# Reshaping a minibinder against a UspA domain-containing protein

The site on this UspA domain-containing protein from Campylobacterota poses a packing problem. It is lined largely with aliphatic and aromatic side chains, with a few charged groups among them, and a binder has to cover that uneven, oily surface without stranding polar atoms away from water.

Target sequence: MIEIYNDLQSNVLKFKLSGLITAEDYENTLIPAIKEKLKKHRKIRILYHVTKEFKSYQLKAVIDDAKAGLMFFNAWEKIAVVSDVEWIINGVKAFSFIIPAKVKVFSNNEIGNARKWLYQNNI

The starting design is a 64-residue minibinder that meets the site with two helices and the long loop between them.

Starting sequence: MTPREAVEEALRRLREYKRSGLRSYFPYAGFGFPAPAPIDNEEDADELERALEEMLREAEEAEQ

The two are predicted to dock like this:
């Protein structure tokens, strides 16, 4: 399940991930939310919170994640990934240099630092 | 890096993982959302490869 927390006062969009992440979560929740945010902002900042209730991804969701990344390739300004899941952390570290955005990984107990960094300008 | 170059790099890494005998898992993240899956078997790796190949064709067409 993906839950959306939209900060209407800024270009920040927050996603909270729990349980099994499906292709429908991407298609019906995540992608539409990004499209709406981009109507008012040329670039956006994302908080991607992988909660303790997170379990796994469907393969189809992994594919939709890649498609969404390419669809919005030049729209990313900053991405904060909050997770304690090793294969998520390792995937982010291995692939973060590929996109034209600032990407940082934080543990779940560092979510306050992730929010501070995400709202900072010029870093 | 362009969208095309990003897809090419992801394909290169996935193919290297497959040539390595599918040891452990493929540390993958999408191009803007770090939602890696534990790609750890041939069927899932092949399906991801086909999807990336389609994305590459689309990115190449967009550049022409």

Every structure and every change in binding described here is computed, and none is measured.

## F31→A

Binder F31, in the loop, lies against target A66, G69, L70 and I98. One would expect the F31→A mutant to bind about as tightly as the running best, which is still the starting design. Alanine only grazes that patch, and binder G30 loses its backbone hydrogen bond to target D65. The ring seems dispensable, perhaps because new contacts from binder M1 and P3 compensate. The mutation is not kept.

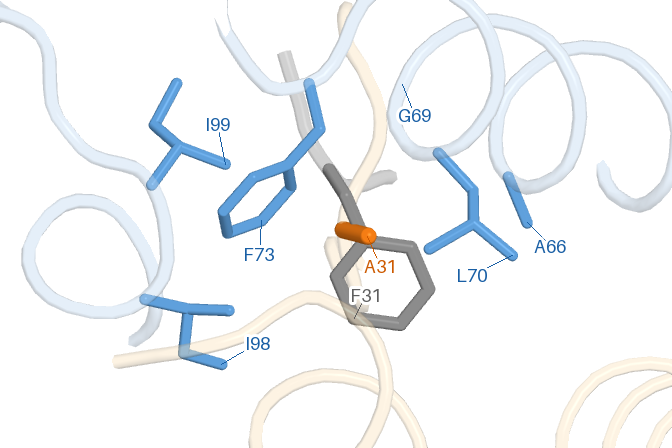
F31→A near target A66, L70 and I98, with the old side chain gray, the new one orange and target residues blue. Each close-up shows one of several predicted models, with close polar atoms joined by dashes; the text follows the consensus of the predictions, so the two can differ.

## E9→S + Y28→L + A35→S

Binder E9 touches target I98, while binder Y28 meets target V62 and F95, and binder A35 meets target Y57 and D65. The predicted effect of the three mutations is weaker binding, so they are dropped. Both serines make only glancing contact, and the leucine settles on target A66 instead. Lost packing is a plausible cause, though no single mutation can be blamed.

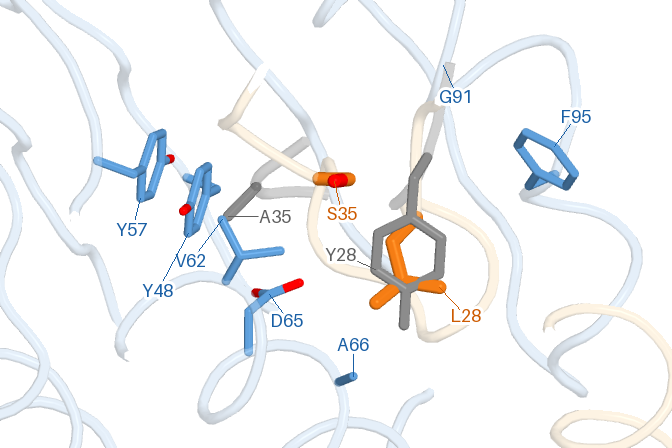
A35→S and Y28→L among target Y57, V62, D65, A66 and F95.

## F26→K + F31→Y + E47→R

In the binder's loop, F26 rests on target F95 and F31 on the patch around target L70. In its second helix, E47 leans on target L59 and I63. This mutant is predicted to be a far worse binder and is discarded. It cannot be placed reliably, so its contacts are unknown. Putting positive charges beside nonpolar surface may contribute.

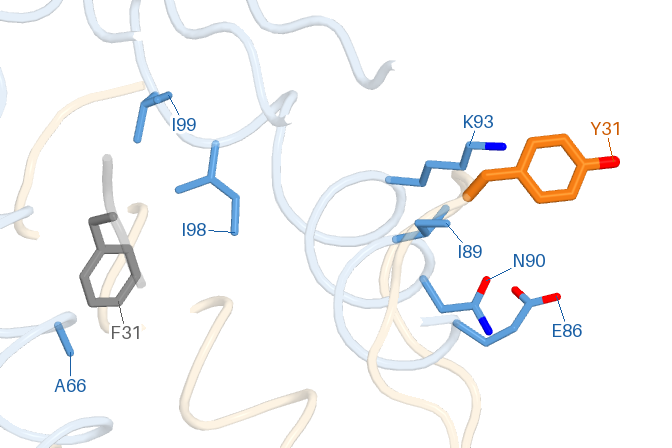
F31→Y, with the mutant laid onto the earlier design's pose and target A66, I98 and I99 among the residues drawn.

## Y28→E

Binder Y28 spans target V62 and F95. The predicted affinity of Y28→E comes out even with the running best, and tyrosine stays. The glutamate still touches target V62 and hydrogen-bonds to the backbone of target A66, but it sits near the like charge of target D65. The gain and the repulsion may roughly cancel.

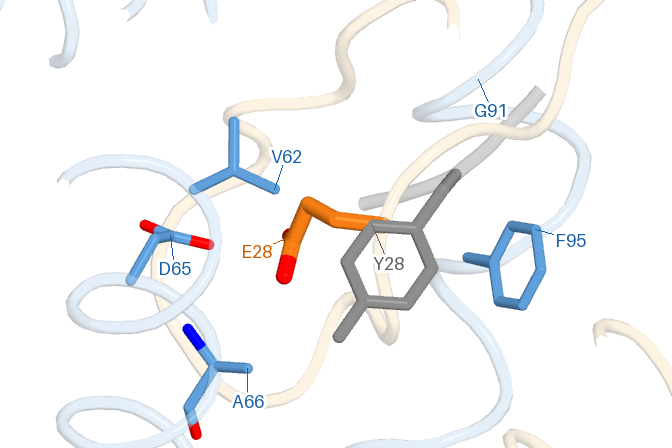
Y28→E beside target V62, D65, A66 and F95.

## A37→V

Binder A37, late in the loop, touches target V62. Modelled binding by A37→V resembles that of the running best, which is retained. Valine meets the same residue and finds no new partner, so its extra methyl groups apparently add little.

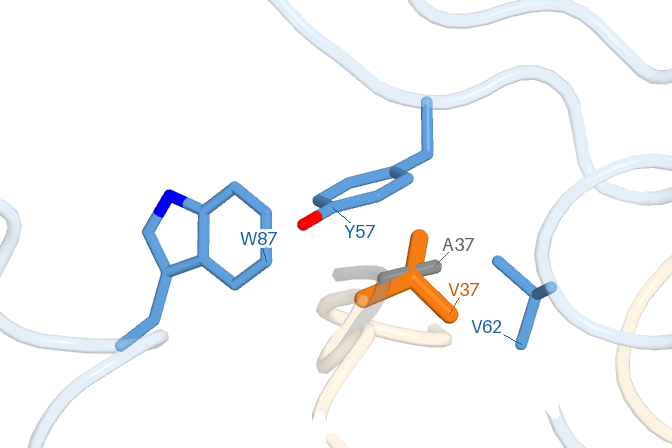
A37→V with target Y57, V62 and W87.

## A6→I

Binder A6 faces target F73 from the first helix. Carrying A6→I, the binder is predicted to bind worse, and alanine stays. Isoleucine reaches target I98 as well as F73, but binder R13, Y25 and F26 lose contacts with target F97, N90 and F95, respectively. The branched side chain may wedge the helix outward, paying for a local gain with losses elsewhere.

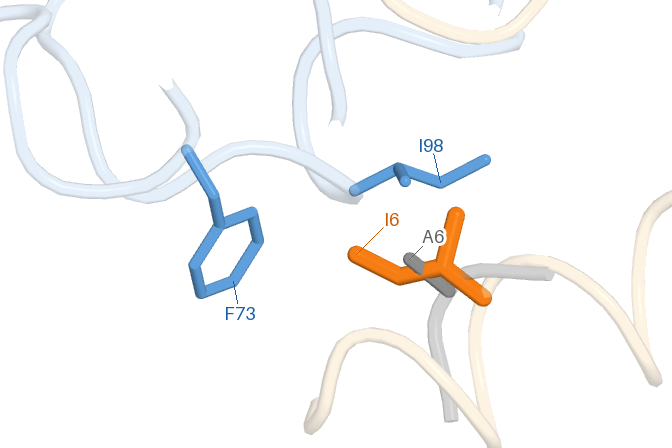
A6→I next to target F73 and I98.

## V7→W + G32→W + P38→Q

Binder V7, in the first helix, contacts target L70. In the binder's loop, G32 skims target W76, I79 and I99, and P38 rests on target W87. One would expect this mutant to bind more weakly, and it is set aside. No dependable pose emerges to explain why. Two tryptophans may be too bulky, and replacing glycine also restricts how the loop can bend.

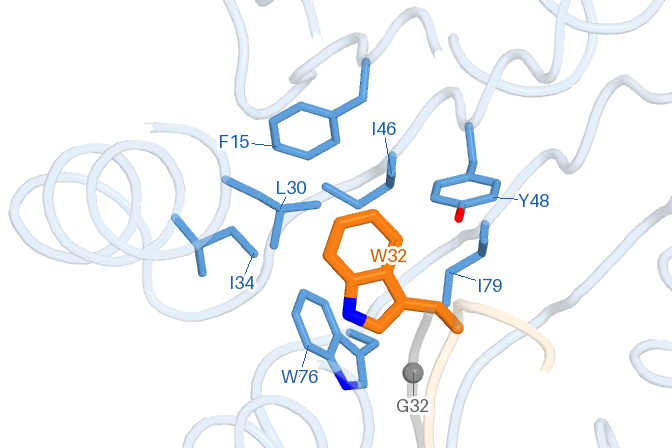
G32→W with target L30, I34, Y48, W76 and I79.

## E9→M + A35→S + A37→Q

Binder E9 lies on target I98, binder A35 on target Y57 and D65, and binder A37 on target V62. The expected effect is that binding weakens, so nothing is carried forward. Methionine adds target F97, glutamine shifts to target W87, and serine hardly engages. Both mutants containing A35→S have fared worse, which hints at a poorly satisfied hydroxyl, but neither isolates it.

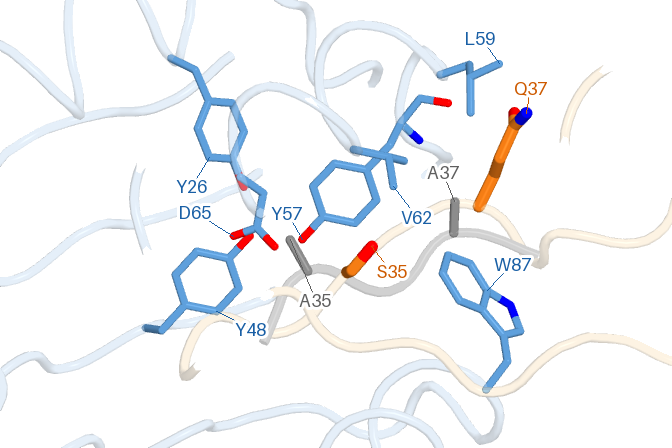
A35→S and A37→Q near target Y57, V62, D65 and W87.

## P27→S

Binder P27, in the loop, sits against target N90. In computed affinity, P27→S comes out level with the running best and is not adopted. Serine hydrogen-bonds to the backbone of target W87 and G91, while binder Y25 loses its bond to target N90 and binder F26 leaves target F95. It looks like an even trade.

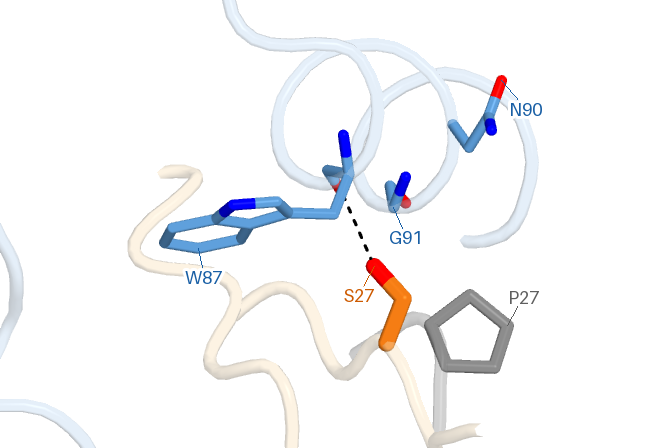
P27→S alongside target W87, N90 and G91.

## F31→I + F33→R + P34→D

Binder F31 covers the patch around target L70. Binder F33 fills a pocket of target F15, L30, I34, Y48, D65 and W76, and binder P34 meets target strand residues Y48, I79 and V81. Predicted binding trails that of the running best, and the mutant is dropped. Its position is too uncertain to read contacts from, but burying two charges in mostly nonpolar surroundings would probably be costly.

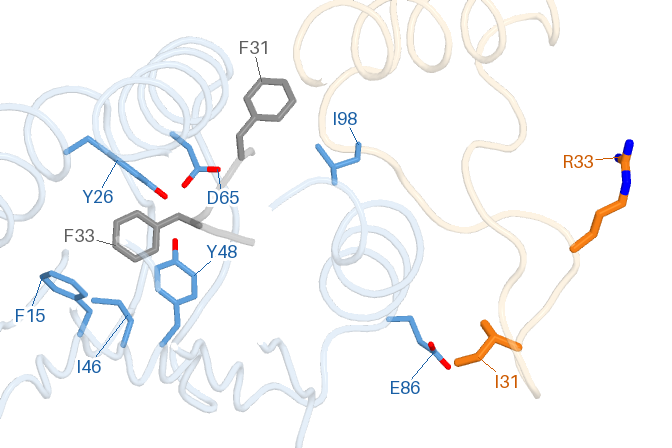
F33→R and F31→I, with the mutant laid onto the earlier design's pose, shown with target F15, Y48, D65 and I98.

## D44→E

Binder D44, in the second helix, touches target L59. With D44→E, the binder is expected to bind like the running best, so aspartate stays. Glutamate keeps the same charge and the same partner, which probably explains the indifference.

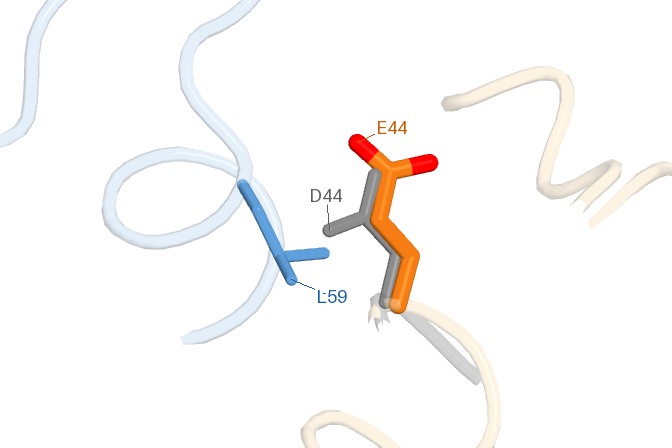
D44→E beside target L59.

## Y28→F + G30→W + F33→R

Binder Y28 contacts target V62 and F95, the backbone of binder G30 bonds to target D65, and binder F33 occupies the nonpolar pocket. The mutant is predicted to bind worse and is not kept. The new phenylalanine touches target A66, and the tryptophan covers target A66, G69 and L70. Arginine keeps target Y48 and forms a salt bridge with target D65, but gives up the rest of the pocket. The ion pair may not repay that lost burial, although the other mutations could share the blame.

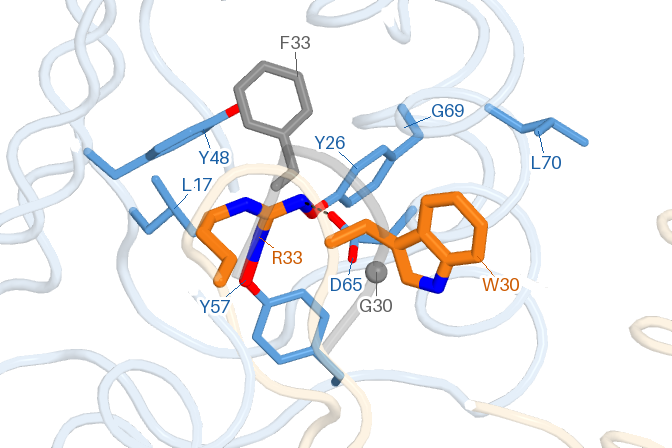
F33→R and G30→W, with the old binder laid onto the new pose, near target Y48, D65, G69 and L70.

## P36→A

Binder P36, in the loop, lies against target W87 and I88. One would expect P36→A to bind more tightly, and it becomes the running best. Alanine keeps both partners while a few contacts elsewhere disappear, so the contacts do not explain the gain. Removing the proline ring may let the loop relax.

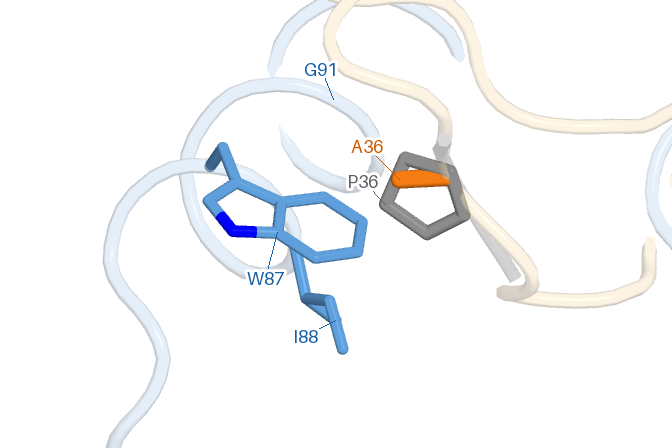
P36→A with target W87, I88 and G91.

## P27→F + P34→A + A37→V

In the new running best, binder P27 touches target N90, binder P34 touches target Y48, V81 and V92, and binder A37 touches target V62. These mutations are predicted to weaken binding and are left behind. Phenylalanine finds target G91 and F95, and valine stays on target V62. Alanine moves to target Y57 and makes a backbone hydrogen bond to target D65. It may be too small to replace the proline's packing, though its effect is not isolated.

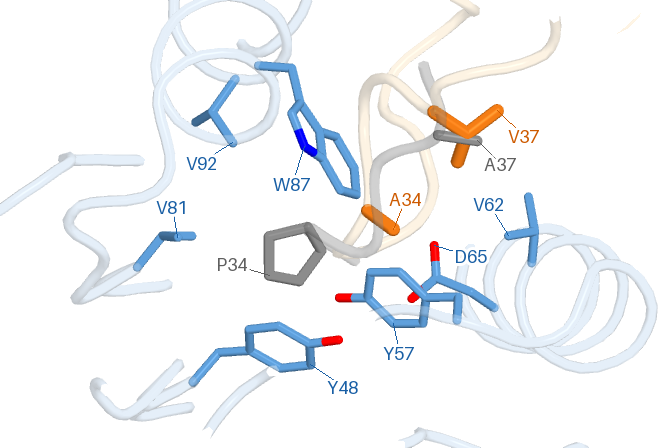
P34→A and A37→V among target Y48, Y57, V62, D65 and V81.

## F31→P

Binder F31 still covers target A66, G69, L70 and I98. The prediction marks F31→P as probably a worse binder, and the running best stands. Proline retains only target A66 and G69, and binder Y25 loses its hydrogen bond to target N90. Since alanine is tolerated here in the starting design, the cost may come more from proline's constraint on this particular loop than from losing the aromatic ring.

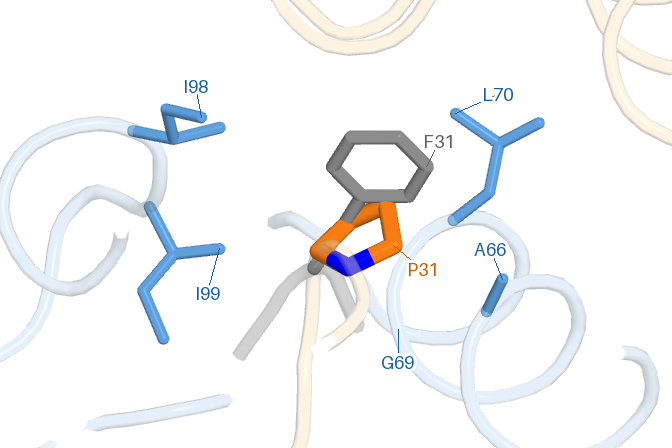
F31→P near target A66, G69, L70 and I98.

## F31→P + P34→M + A35→P

Binder F31 begins on that same patch, binder P34 on target Y48, V81 and V92, and binder A35 on target Y57 and D65. The predicted affinity comes out ahead, and this mutant becomes the running best.

The binder's loop is reseated. Its P31 now lies on target G69, L70 and F73, its M34 reaches target Y57, V62 and W87, and its P35 crosses to target G91, V92 and F95. The backbones of binder F33 and M34 both hydrogen-bond to target D65. Because F31→P alone is unfavorable, the other two mutations either outweigh it or create a loop shape that suits it. Their separate contributions are unknown.

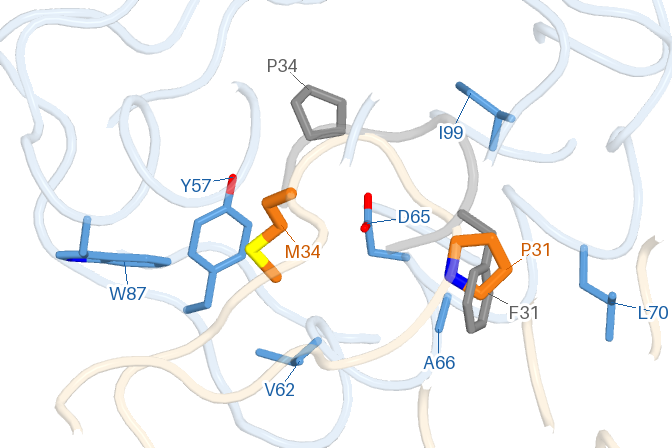
P34→M and F31→P with target Y57, V62, D65, L70 and W87.

## The design carrying F31→P + P34→M + A35→P + P36→A

The overall best combines these four loop mutations. It is predicted to bind far better than the starting design, and its interface is modelled with confidence.

Final sequence: MTPREAVEEALRRLREYKRSGLRSYFPYAGPGFMPAAPIDNEEDADELERALEEMLREAEEAEQ

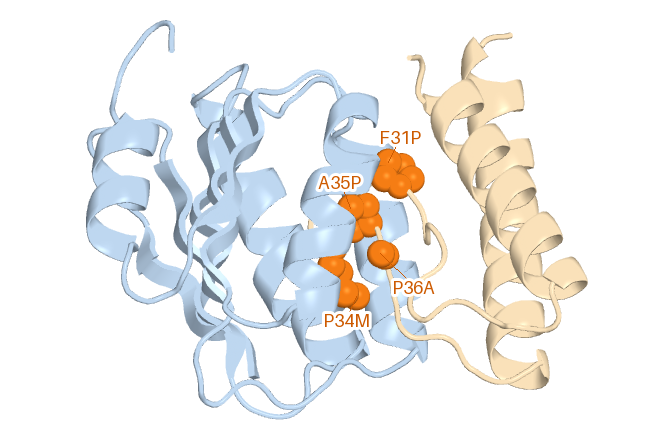
The whole final complex, with the target pale blue, the binder pale orange and side chains that differ from the start as orange spheres.

## What this target wants from a binder

The predictions favor a nonpolar loop shaped to follow the site. Binder F33 places an aromatic ring among target L30, I34, I46, Y48, W76 and I79, while the loop backbone satisfies target D65. Around it, the favored binder has proline at 31, methionine at 34 and proline at 35, taken as a set, with alanine in place of proline at 36. Binder F26 and P38 cover target W87, and binder Y28 covers target F95 and I98.

The binder's helices complete the interface. Its compact P3, A6 and V7 meet target F73 and L70, and its D44, E47, A51 and M55 run along the target helix from L59 to L70. Binder E47 also forms a salt bridge with target K60.

The predictions disfavor isoleucine at binder position 6 and proline at 31 on its own. Less certainly, since these come in combinations, they disfavor charge at binder positions 33 and 34, serine at 35 and added tryptophans. An extra hydrogen bond or a larger side chain does not by itself promise tighter modelled binding, and both gains come with changes in where the loop carries its prolines.